Q: The target is an XRE family transcriptional regulator from Eubacteriales: MIELGEKLKALRTENHLRQDQVARLVNVEKSSISMYETGMRQPSYTTLVRLADVFNVTTDYLLGRKNSSPLDLSGLTAAEAEMINQLVASMTDKNRKLEELKR

The starting antibody Fv, numbered sequentially along each chain, is: VH: QVQLVQSGAEVKKPGSSVKVSCKASGGSVNINMVSWVRQAPGQGLEWMGGIIRLFGTTNYAQKFQGRVTITADESTSTAYMELSSLRSEDTAVYYCARGRFVFPSETDGLRTTIAIWGQGTTVTVSS VL: QSALTQPASVSASPGQSITISCTGTSSDVDLLAAISWYQQHPGKAPKLLIFDVDIRHSGVSHRFSGSKSGNTASLTISGLQAEDEADYYCASSINVGIMVFGTGTKVTVL

Computed backbone of the complex, before any changes:
């Protein structure tokens, strides 16, 4: 949750893009980008894919999954590491529910 | 650090084809926006074409239209450039480069720039 | 065809400032809208210095600055150092995903 938002803000800043510019590229409201970056809201799976495309990263990287670069969690508190796990679980569950609705 | 790693040098005969690969290293980076640029010995940089996955677009410089094919494989984070009907003047170093979006301060138009370059692949076409 | 023209070479002594011009061959103002500058040492890949006319890429020395006036963009290198000896290219994004490179300038440090 917080890890995704921090990655999105870092990637946006590295690319010298404002929140409204990222919003235009992925076709969402500027307030949605702000909410993703602060962890107040999670992007849809479609929006996550477009964000990855904007920044030339994999969705696995954004989600902190195994196929991304090795993530050194040793600098995180136990609470911070647990928040990352909860984000992955939440997004995995959201994706599963979306697949069920397509059927 | 993000690196683009290109396939090795090639020696080709006129009339054949070459396919150069460009892989984003580290697994965290993908090639969703890539350009191909070549440089003949002692000459300047020449843009050949590029792909932007966000828009589903592939663009080619007019000089290479019909001879160049640019593709990307998301599952392997690898882009490819294939140049066919090779001639001696196609002898060059071929670069892949990762772009990023730019919103120019003077206009509302969306643009791109090249931020990260691969190491280059020497292709020699000997007659 | 519209192209970006640069001087073939520029030279100066260490500590001096130089300016490399990049001029559109027509009065196409859009050709200079998103000018970027690249440095290339012999045998090496190019490296981004400046984008969107005057924004330095991360880690680039403040000795490099960009500007634009009319149909001409400029790269200025102040306090010239030996490692600045390289080829320099301007480039423009005509449309999203379409690029044009300038003719290139060889900088020699005397």
């Amino acid at each position: 949750m917080i890890e995704l938002g921090e990655k999105l803000k870092a990637l946006r800043t590295e690319n010298h893009l404002r929140q409204d510019q990222v919003a235009r590229l992925v076709n969402v409201e500027k307030s949605s980008i702000s909410m993703y970056e602060t962890g107040m809201r999670q992007p849809s799976y479609t929006t996550l894919v477009r964000l990855a495309d904007v920044f030339n990263v994999t969705t696995d990287y954004l989600l902190g999954r195994k196929n991304s670069s090795p993530l050194d969690l040793s600098g995180l508190t136990a609470a911070e590491a647990e928040m990352i796990n909860q984000l992955v679980a939440s997004m995995t569950d959201k994706n599963r529910k979306l697949e069920e609705l397509k059927r | 650090q993000v690196q683009l790693v290109q396939s090795g040098a090639e020696v080709k005969k006129p009339g054949s084809s070459v396919k150069v690969s460009c892989k984003a290293s580290g697994g965290s980076v993908n090639i969703n926006m890539v350009s191909w640029v070549r440089q003949a010995p002692g000459q300047g940089l020449e843009w050949m074409g590029g792909i932007i996955r966000l828009f589903g677009t592939t663009n080619y410089a007019q000089k290479f239209q019909g001879r160049v094919t640019i593709t990307a494989d998301e599952s392997t984070s690898t882009a490819y450039m294939e140049l066919s009907s090779l001639r001696s003047e196609d002898t060059a170093v071929y670069y892949c480069a990762r772009g990023r979006f730019v919103f120019p301060s003077e206009t509302d138009g969306l643009r791109t720039t090249i931020a990260i370059w691969g190491q280059g692949t020497t292709v020699t076409v000997s007659s | 065809q519209s192209a970006l023209t640069q001087p073939a070479s520029v030279s100066a002594s260490p500590g001096q400032s130089i300016t490399i011009s990049c001029t559109g061959t027509s009065s196409d103002v859009d050709l200079l809208a998103a000018i970027s500058w690249y440095q290339q040492h012999p045998g090496k890949a190019p490296k981004l210095l400046i984008f969107d006319v005057d924004i330095r890429h991360s880690g680039v020395s403040h000795r490099f600055s960009g500007s634009k006036s009319g149909n001409t963009a400029s790269l200025t290198i102040s306090g010239l150092q030996a490692e600045d000896e390289a080829d320099y290219y301007c480039a423009s994004s005509i449309n999203v995903g379409i690029m044009v490179f300038g003719t290139g300038t060889k900088v020699t440090v005397l």

A: Every structure and effect here comes from computational prediction rather than measurement.

Q: The first step changes H:Asn32 to Met and H:Arg53 to Glu, both in the heavy chain. Is the predicted effect on affinity enhancing, neutral or detrimental?

A: Strongly detrimental, and the variant cannot be placed reliably. In the parent sequence, H:Asn32 hydrogen-bonds to target Asp53 and Asn56, and H:Arg53 forms a salt bridge with that aspartate. Methionine is a poor hydrogen-bond partner and glutamate would repel an acid, so either could be responsible.

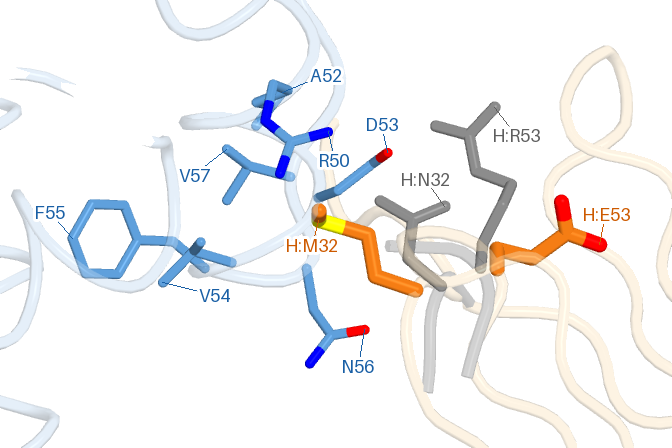
H:Asn32 to Met and H:Arg53 to Glu near target Asp53 and Asn56, overlaid on the parent's pose, with old side chains gray, new ones orange and target residues blue. Dashes in these pictures mark polar contacts in a single prediction; only those that persist from model to model count as bonds in the text.

Q: Would changing L:His57 to Glu, in light-chain CDR-L2, hurt how this binder sticks to the target?

A: No, likely no real effect in the prediction. The histidine has no consistent contact, and glutamate only grazes target His16. Elsewhere, H:Asn32 gains packing against target Asn56, while H:Arg100 loses its hydrogen bond to the backbone of target Glu14. The parent sequence stays.

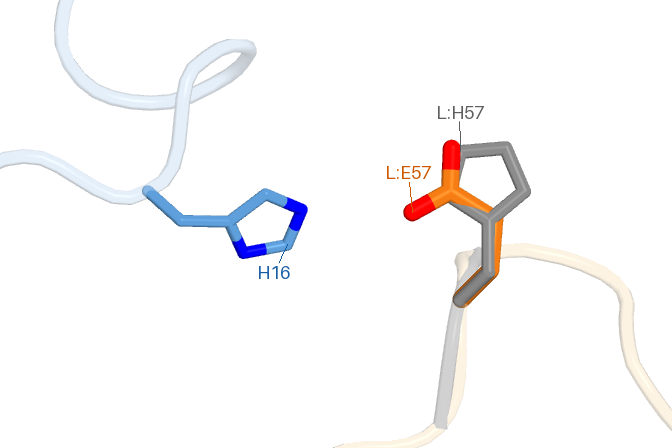
L:His57 to Glu beside target His16, with the old binder overlaid on the new pose.

Q: Describe how the variant with H:Leu110 to Pro binds compared with the parent sequence.

A: It is predicted to bind more tightly and becomes the parent sequence. Both residues pack against target Leu25, and H:Phe103 actually loses its packing on target Arg24, so contacts don't explain the gain. Proline may stiffen CDR-H3 while preserving the nonpolar contact.

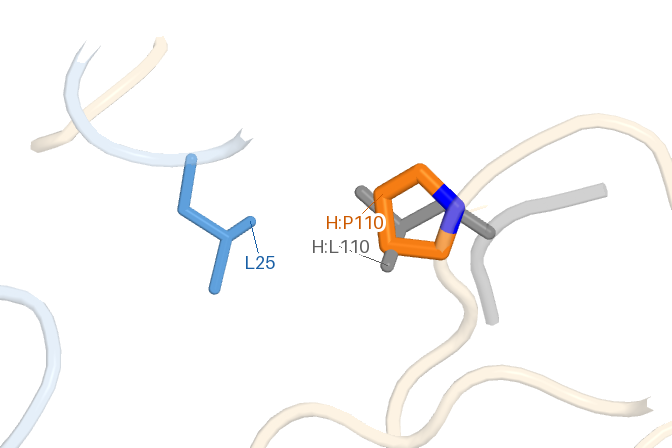
H:Leu110 to Pro beside target Leu25.

Q: Could you check whether H:Ser28 to Asn gives the target a stronger partner?

A: No, an equivalent one by prediction, so the change is dropped. Either residue at this CDR-H1 position packs against target Tyr61 and hydrogen-bonds to target Thr58. That bond joins backbone to backbone, which probably explains the tolerance.

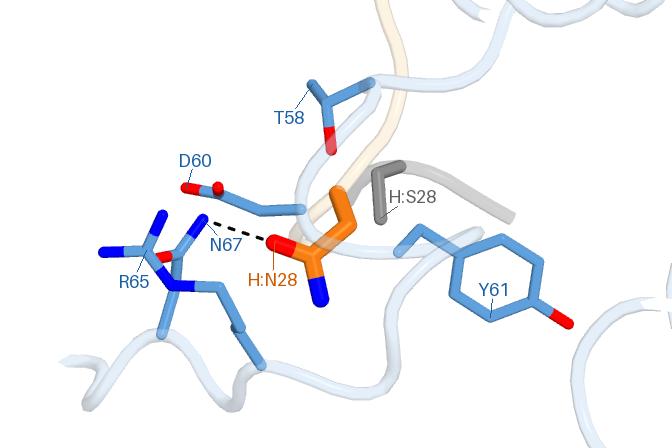
H:Ser28 to Asn near target Thr58 and Tyr61.

Q: How would you classify the effect of H:Gly109 to Ser on affinity?

A: Neutral, as modelled. This CDR-H3 glycine only brushes target Arg24, and serine's hydroxyl finds no lasting partner on the target. Little is lost or gained, and glycine stays.

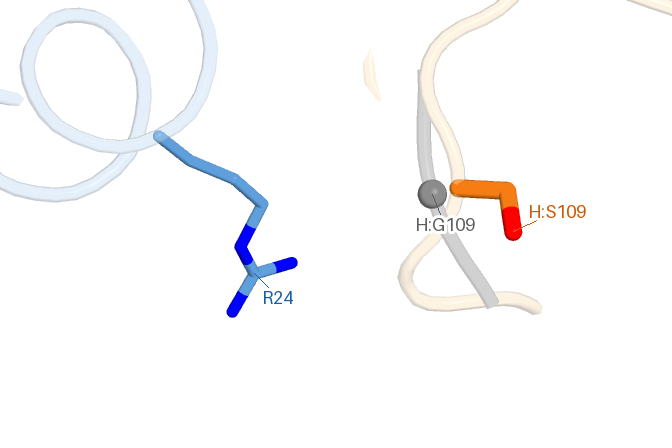
H:Gly109 to Ser near target Arg24.

Q: Would H:Phe55 to Val together with L:Ile55 to Val hurt binding?

A: Yes, the pair is predicted to hurt and is discarded. H:Phe55, in CDR-H2, lightly touches target Leu25, and the smaller valine loses that contact. L:Val55 skims target His16 just as isoleucine does, while H:Asn32 stops packing against target Asp53. Reduced nonpolar cover around Leu25 may matter, but the changes aren't separated.

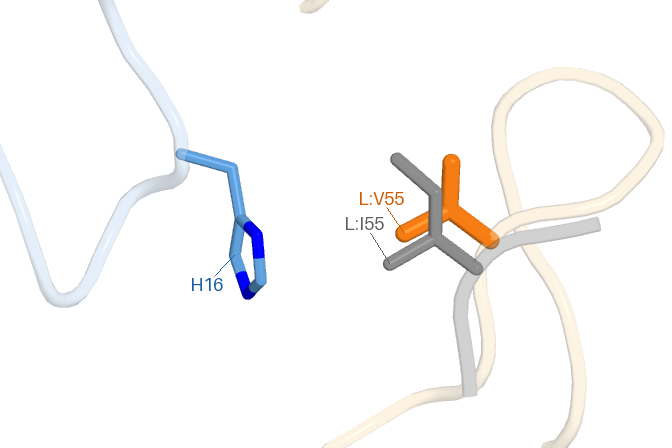
L:Ile55 to Val beside target His16.

Q: How does the variant with H:Phe103 to Gln and L:Ile55 to Ser compare with the parent sequence?

A: It is predicted to bind far more weakly, with no trustworthy pose. H:Phe103, in CDR-H3, rests against target Leu17, Gln21 and Leu25, whereas L:Ile55 has only a glancing contact with target His16. Replacing an aromatic ring with a polar amide on that largely nonpolar patch is the likelier cause, though unproven.

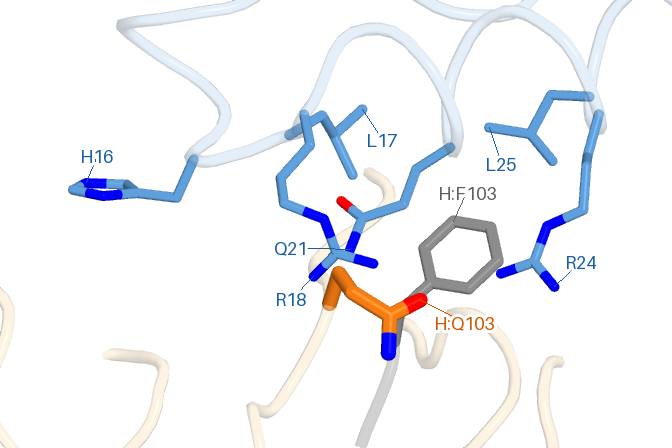
H:Phe103 to Gln near target Leu17, Gln21 and Leu25.

Q: Do H:Met33 to Asn and H:Arg53 to Lys give the target a stronger partner?

A: Yes, a stronger one is predicted, and both changes carry forward. In the current parent sequence, H:Met33 and H:Arg53 make only marginal contact with target Asn56 and Asp53, respectively. H:Asn33 now makes a backbone hydrogen bond to Asn56, and H:Lys53 packs against Asp53 and forms a salt bridge with it, although H:Asn32 loses its packing there. Both suit this polar patch, so neither gets sole credit.

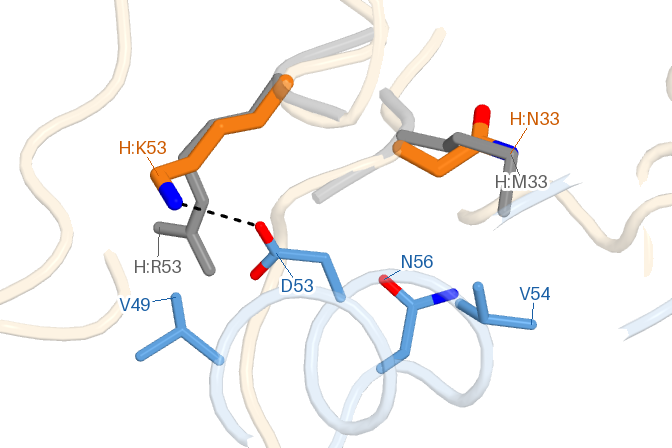
H:Arg53 to Lys and H:Met33 to Asn near target Asp53 and Asn56.

Q: Classify H:Gly27 to Val with H:Phe103 to Val: enhancing, neutral or detrimental?

A: Detrimental in the prediction, so neither is kept. H:Val27 grazes target Ser74, where glycine has no regular contact. H:Val103 packs against target Gln21, Arg24 and Leu25 and makes a backbone hydrogen bond to Gln21, but loses phenylalanine's contact with target Leu17. L:Ile55 also gains packing on target His16. The ring's reach may be worth more than these additions, although H:Val27 could contribute to the loss.

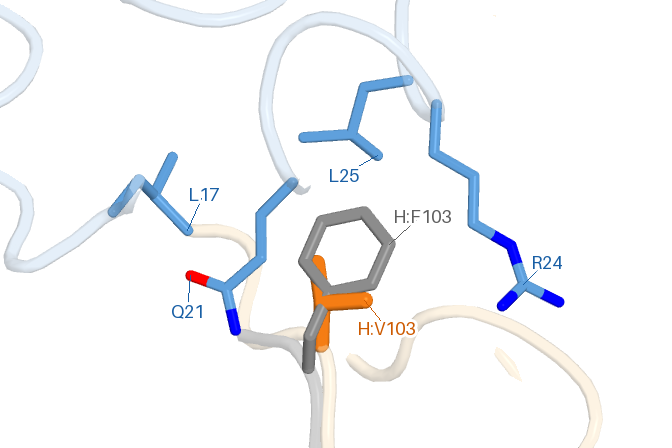
H:Phe103 to Val near target Leu17, Gln21, Arg24 and Leu25, with the old binder overlaid on the new pose.

Q: Would H:Asn32 to Tyr plus L:Phe51 to Leu weaken the binder's hold?

A: Yes, it's predicted to hurt badly, and the parent sequence stands. Tyrosine packs against target Ala52, Asp53 and Asn56 and keeps the backbone bond to Asn56, but loses the hydrogen bond to Asp53. At framework position L:51, leucine fails to reproduce phenylalanine's packing on target His16. H:Arg98 also loses its bond to the Asn56 backbone. These losses apparently outweigh both the new packing and the relief of H:Glu74 no longer sitting near the like-charged Asp53.

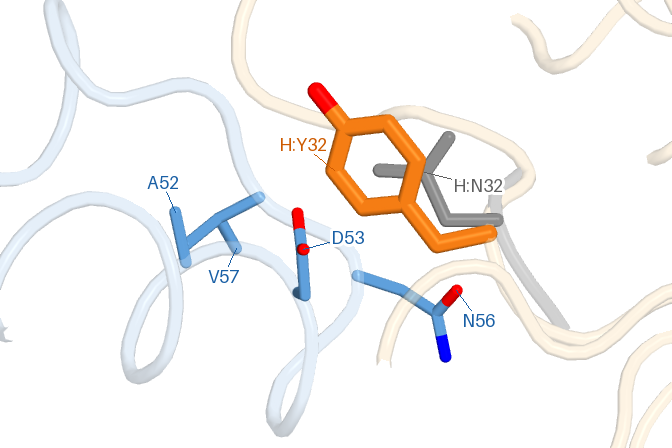
H:Asn32 to Tyr near target Ala52, Asp53 and Asn56, with the old binder overlaid on the new pose.

Q: Describe how the variant with H:Val29 to Ser and H:Gly99 to Leu binds.

A: More tightly than the parent sequence, by prediction, and it takes over that role. Locally, little shifts. H:Ser29 brushes target Asn56 and Thr58, losing valine's faint contact with target Val57, and H:Leu99 keeps glycine's backbone bond to Asn56. The gains are nearby: H:Asn33 adds hydrogen bonds to Asn56 and the backbone of target Asp53, H:Asn32 packs against Asp53 again, and H:Glu74 no longer crowds that acid. The pair may seat the loops better.

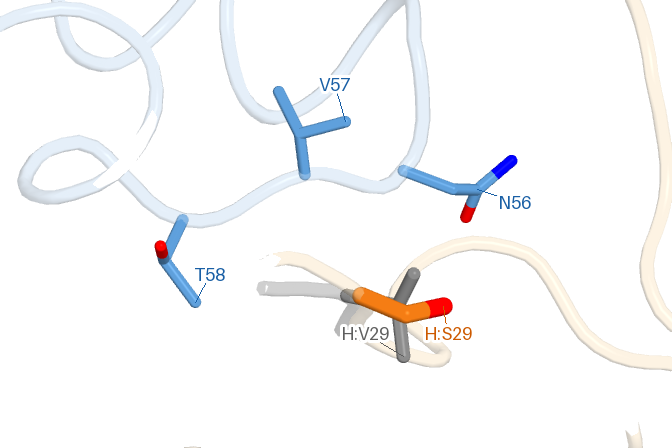
H:Val29 to Ser near target Asn56, Val57 and Thr58.

Q: Could you check whether H:Gly56 to Asp makes a stronger partner?

A: No, the modelled partner is equivalent, and glycine stays. Neither residue at this CDR-H2 position maintains contact with the target, so the added charge seems to have nothing to act on.

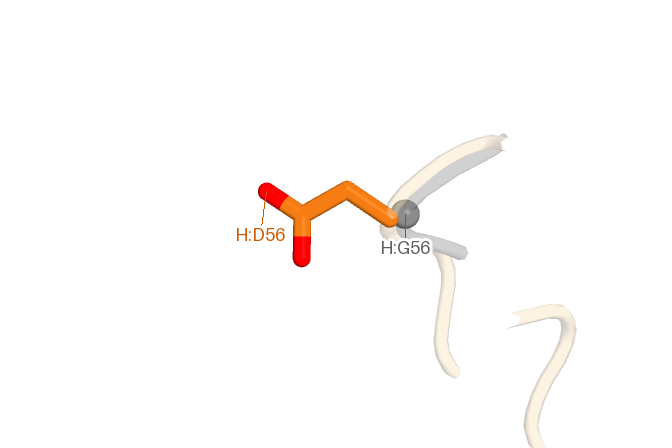
H:Gly56 to Asp, with no target residue close enough to draw.

Q: Is H:Val102 to Met with L:Ile55 to Thr enhancing, neutral or detrimental?

A: Predicted neutral, and not adopted. Methionine just reaches target Leu17, which valine doesn't, while threonine gives up isoleucine's light touch on target His16. H:Arg100 gains packing on target Asn15, and H:Asp108 loses a salt bridge with target Arg24. These may offset one another.

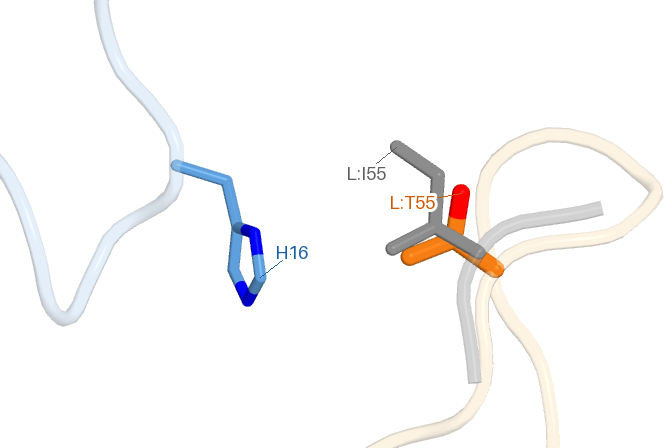
L:Ile55 to Thr near target His16.

Q: Would H:Ile52 to Val hurt binding?

A: No, the prediction shows no real effect, and the parent sequence is retained. Neither side chain at this CDR-H2 position engages the target. The salt bridge between H:Asp108 and target Arg24 disappears again, suggesting that it contributes little.

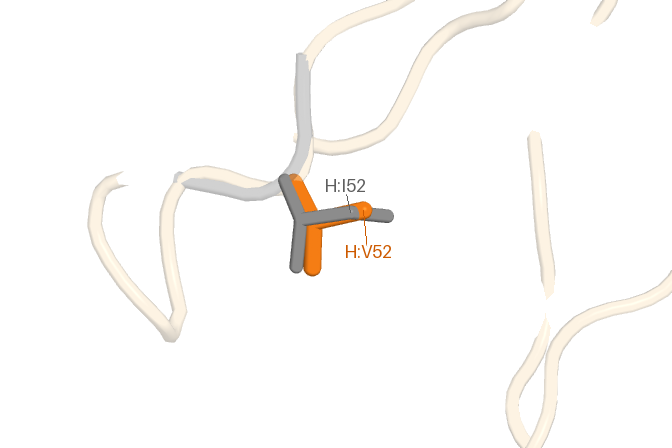
H:Ile52 to Val, with the old binder overlaid on the new pose and no target residue close enough to draw.

Q: How does the variant with H:Asn33 to Asp and H:Phe101 to Leu bind compared with the parent sequence?

A: Far more weakly in the prediction, which yields no dependable pose. H:Asn33 hydrogen-bonds to target Asn56 and the backbone of target Asp53. Aspartate lacks its amide donor and would bring negative charge near an acid. H:Phe101 packs against target Leu25 and Val54, which leucine may cover less well. Either change could be at fault, and both are dropped.

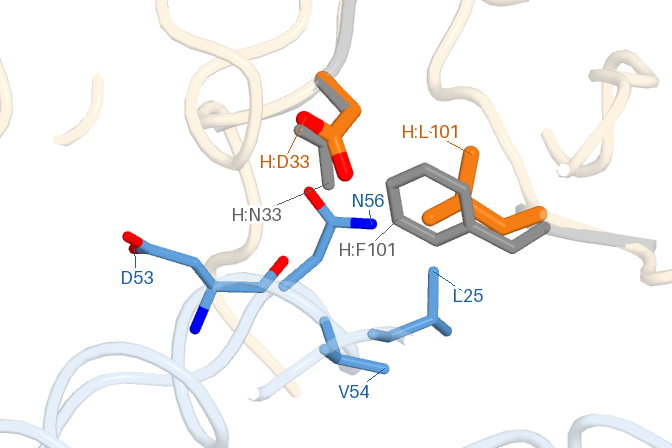
H:Phe101 to Leu and H:Asn33 to Asp near target Leu25, Asp53, Val54 and Asn56, overlaid on the parent's pose.

Q: Do H:Asn32 to Tyr and H:Arg100 to Tyr give the target a stronger partner?

A: No, a much weaker one is predicted. H:Tyr32 packs against target Asp53 but loses asparagine's hydrogen bonds to it and to target Asn56, and H:Asn33 loses its backbone bond to Asn56. H:Tyr100 grazes only target Asn15, where arginine also skims Glu14 and His16. H:Asn30 gains packing on Asn56 and a bond to the backbone of target Val57, apparently too little to compensate. Bulk at H:32 probably disturbs the polar network, though it is never tested alone.

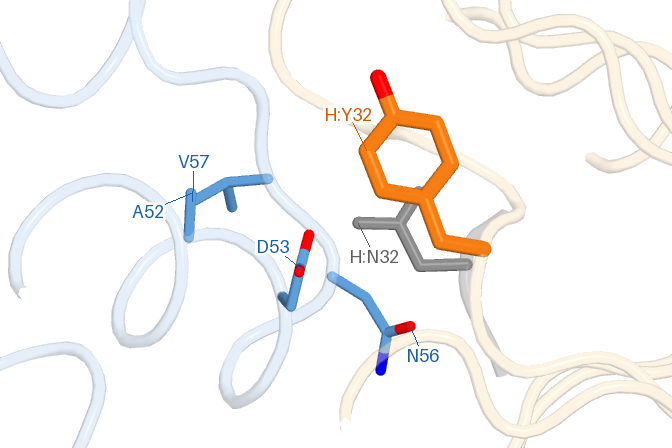
H:Asn32 to Tyr near target Asp53 and Asn56.

Q: Which design is best overall?

A: The one carrying H:Val29 to Ser, H:Met33 to Asn, H:Arg53 to Lys, H:Gly99 to Leu and H:Leu110 to Pro. It has a confidently modelled interface and is predicted to bind far better than the start: VH: QVQLVQSGAEVKKPGSSVKVSCKASGGSSNINNVSWVRQAPGQGLEWMGGIIKLFGTTNYAQKFQGRVTITADESTSTAYMELSSLRSEDTAVYYCARLRFVFPSETDGPRTTIAIWGQGTTVTVSS VL: QSALTQPASVSASPGQSITISCTGTSSDVDLLAAISWYQQHPGKAPKLLIFDVDIRHSGVSHRFSGSKSGNTASLTISGLQAEDEADYYCASSINVGIMVFGTGTKVTVL

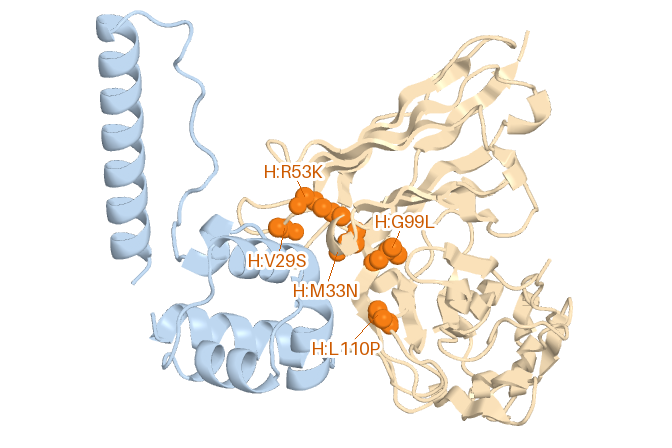
The final complex, with the target pale blue, the binder pale orange and side chains that differ from the start as orange spheres.

Q: What does this target want from a binder?

A: The predictions favor a precise polar fit around target Asp53 and Asn56: compact amides at H:32 and H:33, and a positive lysine at H:53. H:Asn30, H:Arg98 and H:Leu99 also hold Asn56, through hydrogen bonds involving backbone atoms, and H:Ser28 pairs with the backbone of target Thr58.

They also favor nonpolar cover over target Leu17, Leu25 and Val54, supplied by H:Phe101, H:Phe103, H:Leu54 and H:Pro110, with L:Phe51 against target His16. Proline at H:110 is the only improvement isolated as a single change.

The things to avoid are larger side chains at H:32, acids at H:33 or H:53, and smaller or polar replacements for the contacting phenylalanines, though each warning rests on paired changes. The changes tried at peripheral positions such as H:52, H:56, H:109 and L:57 make little predicted difference.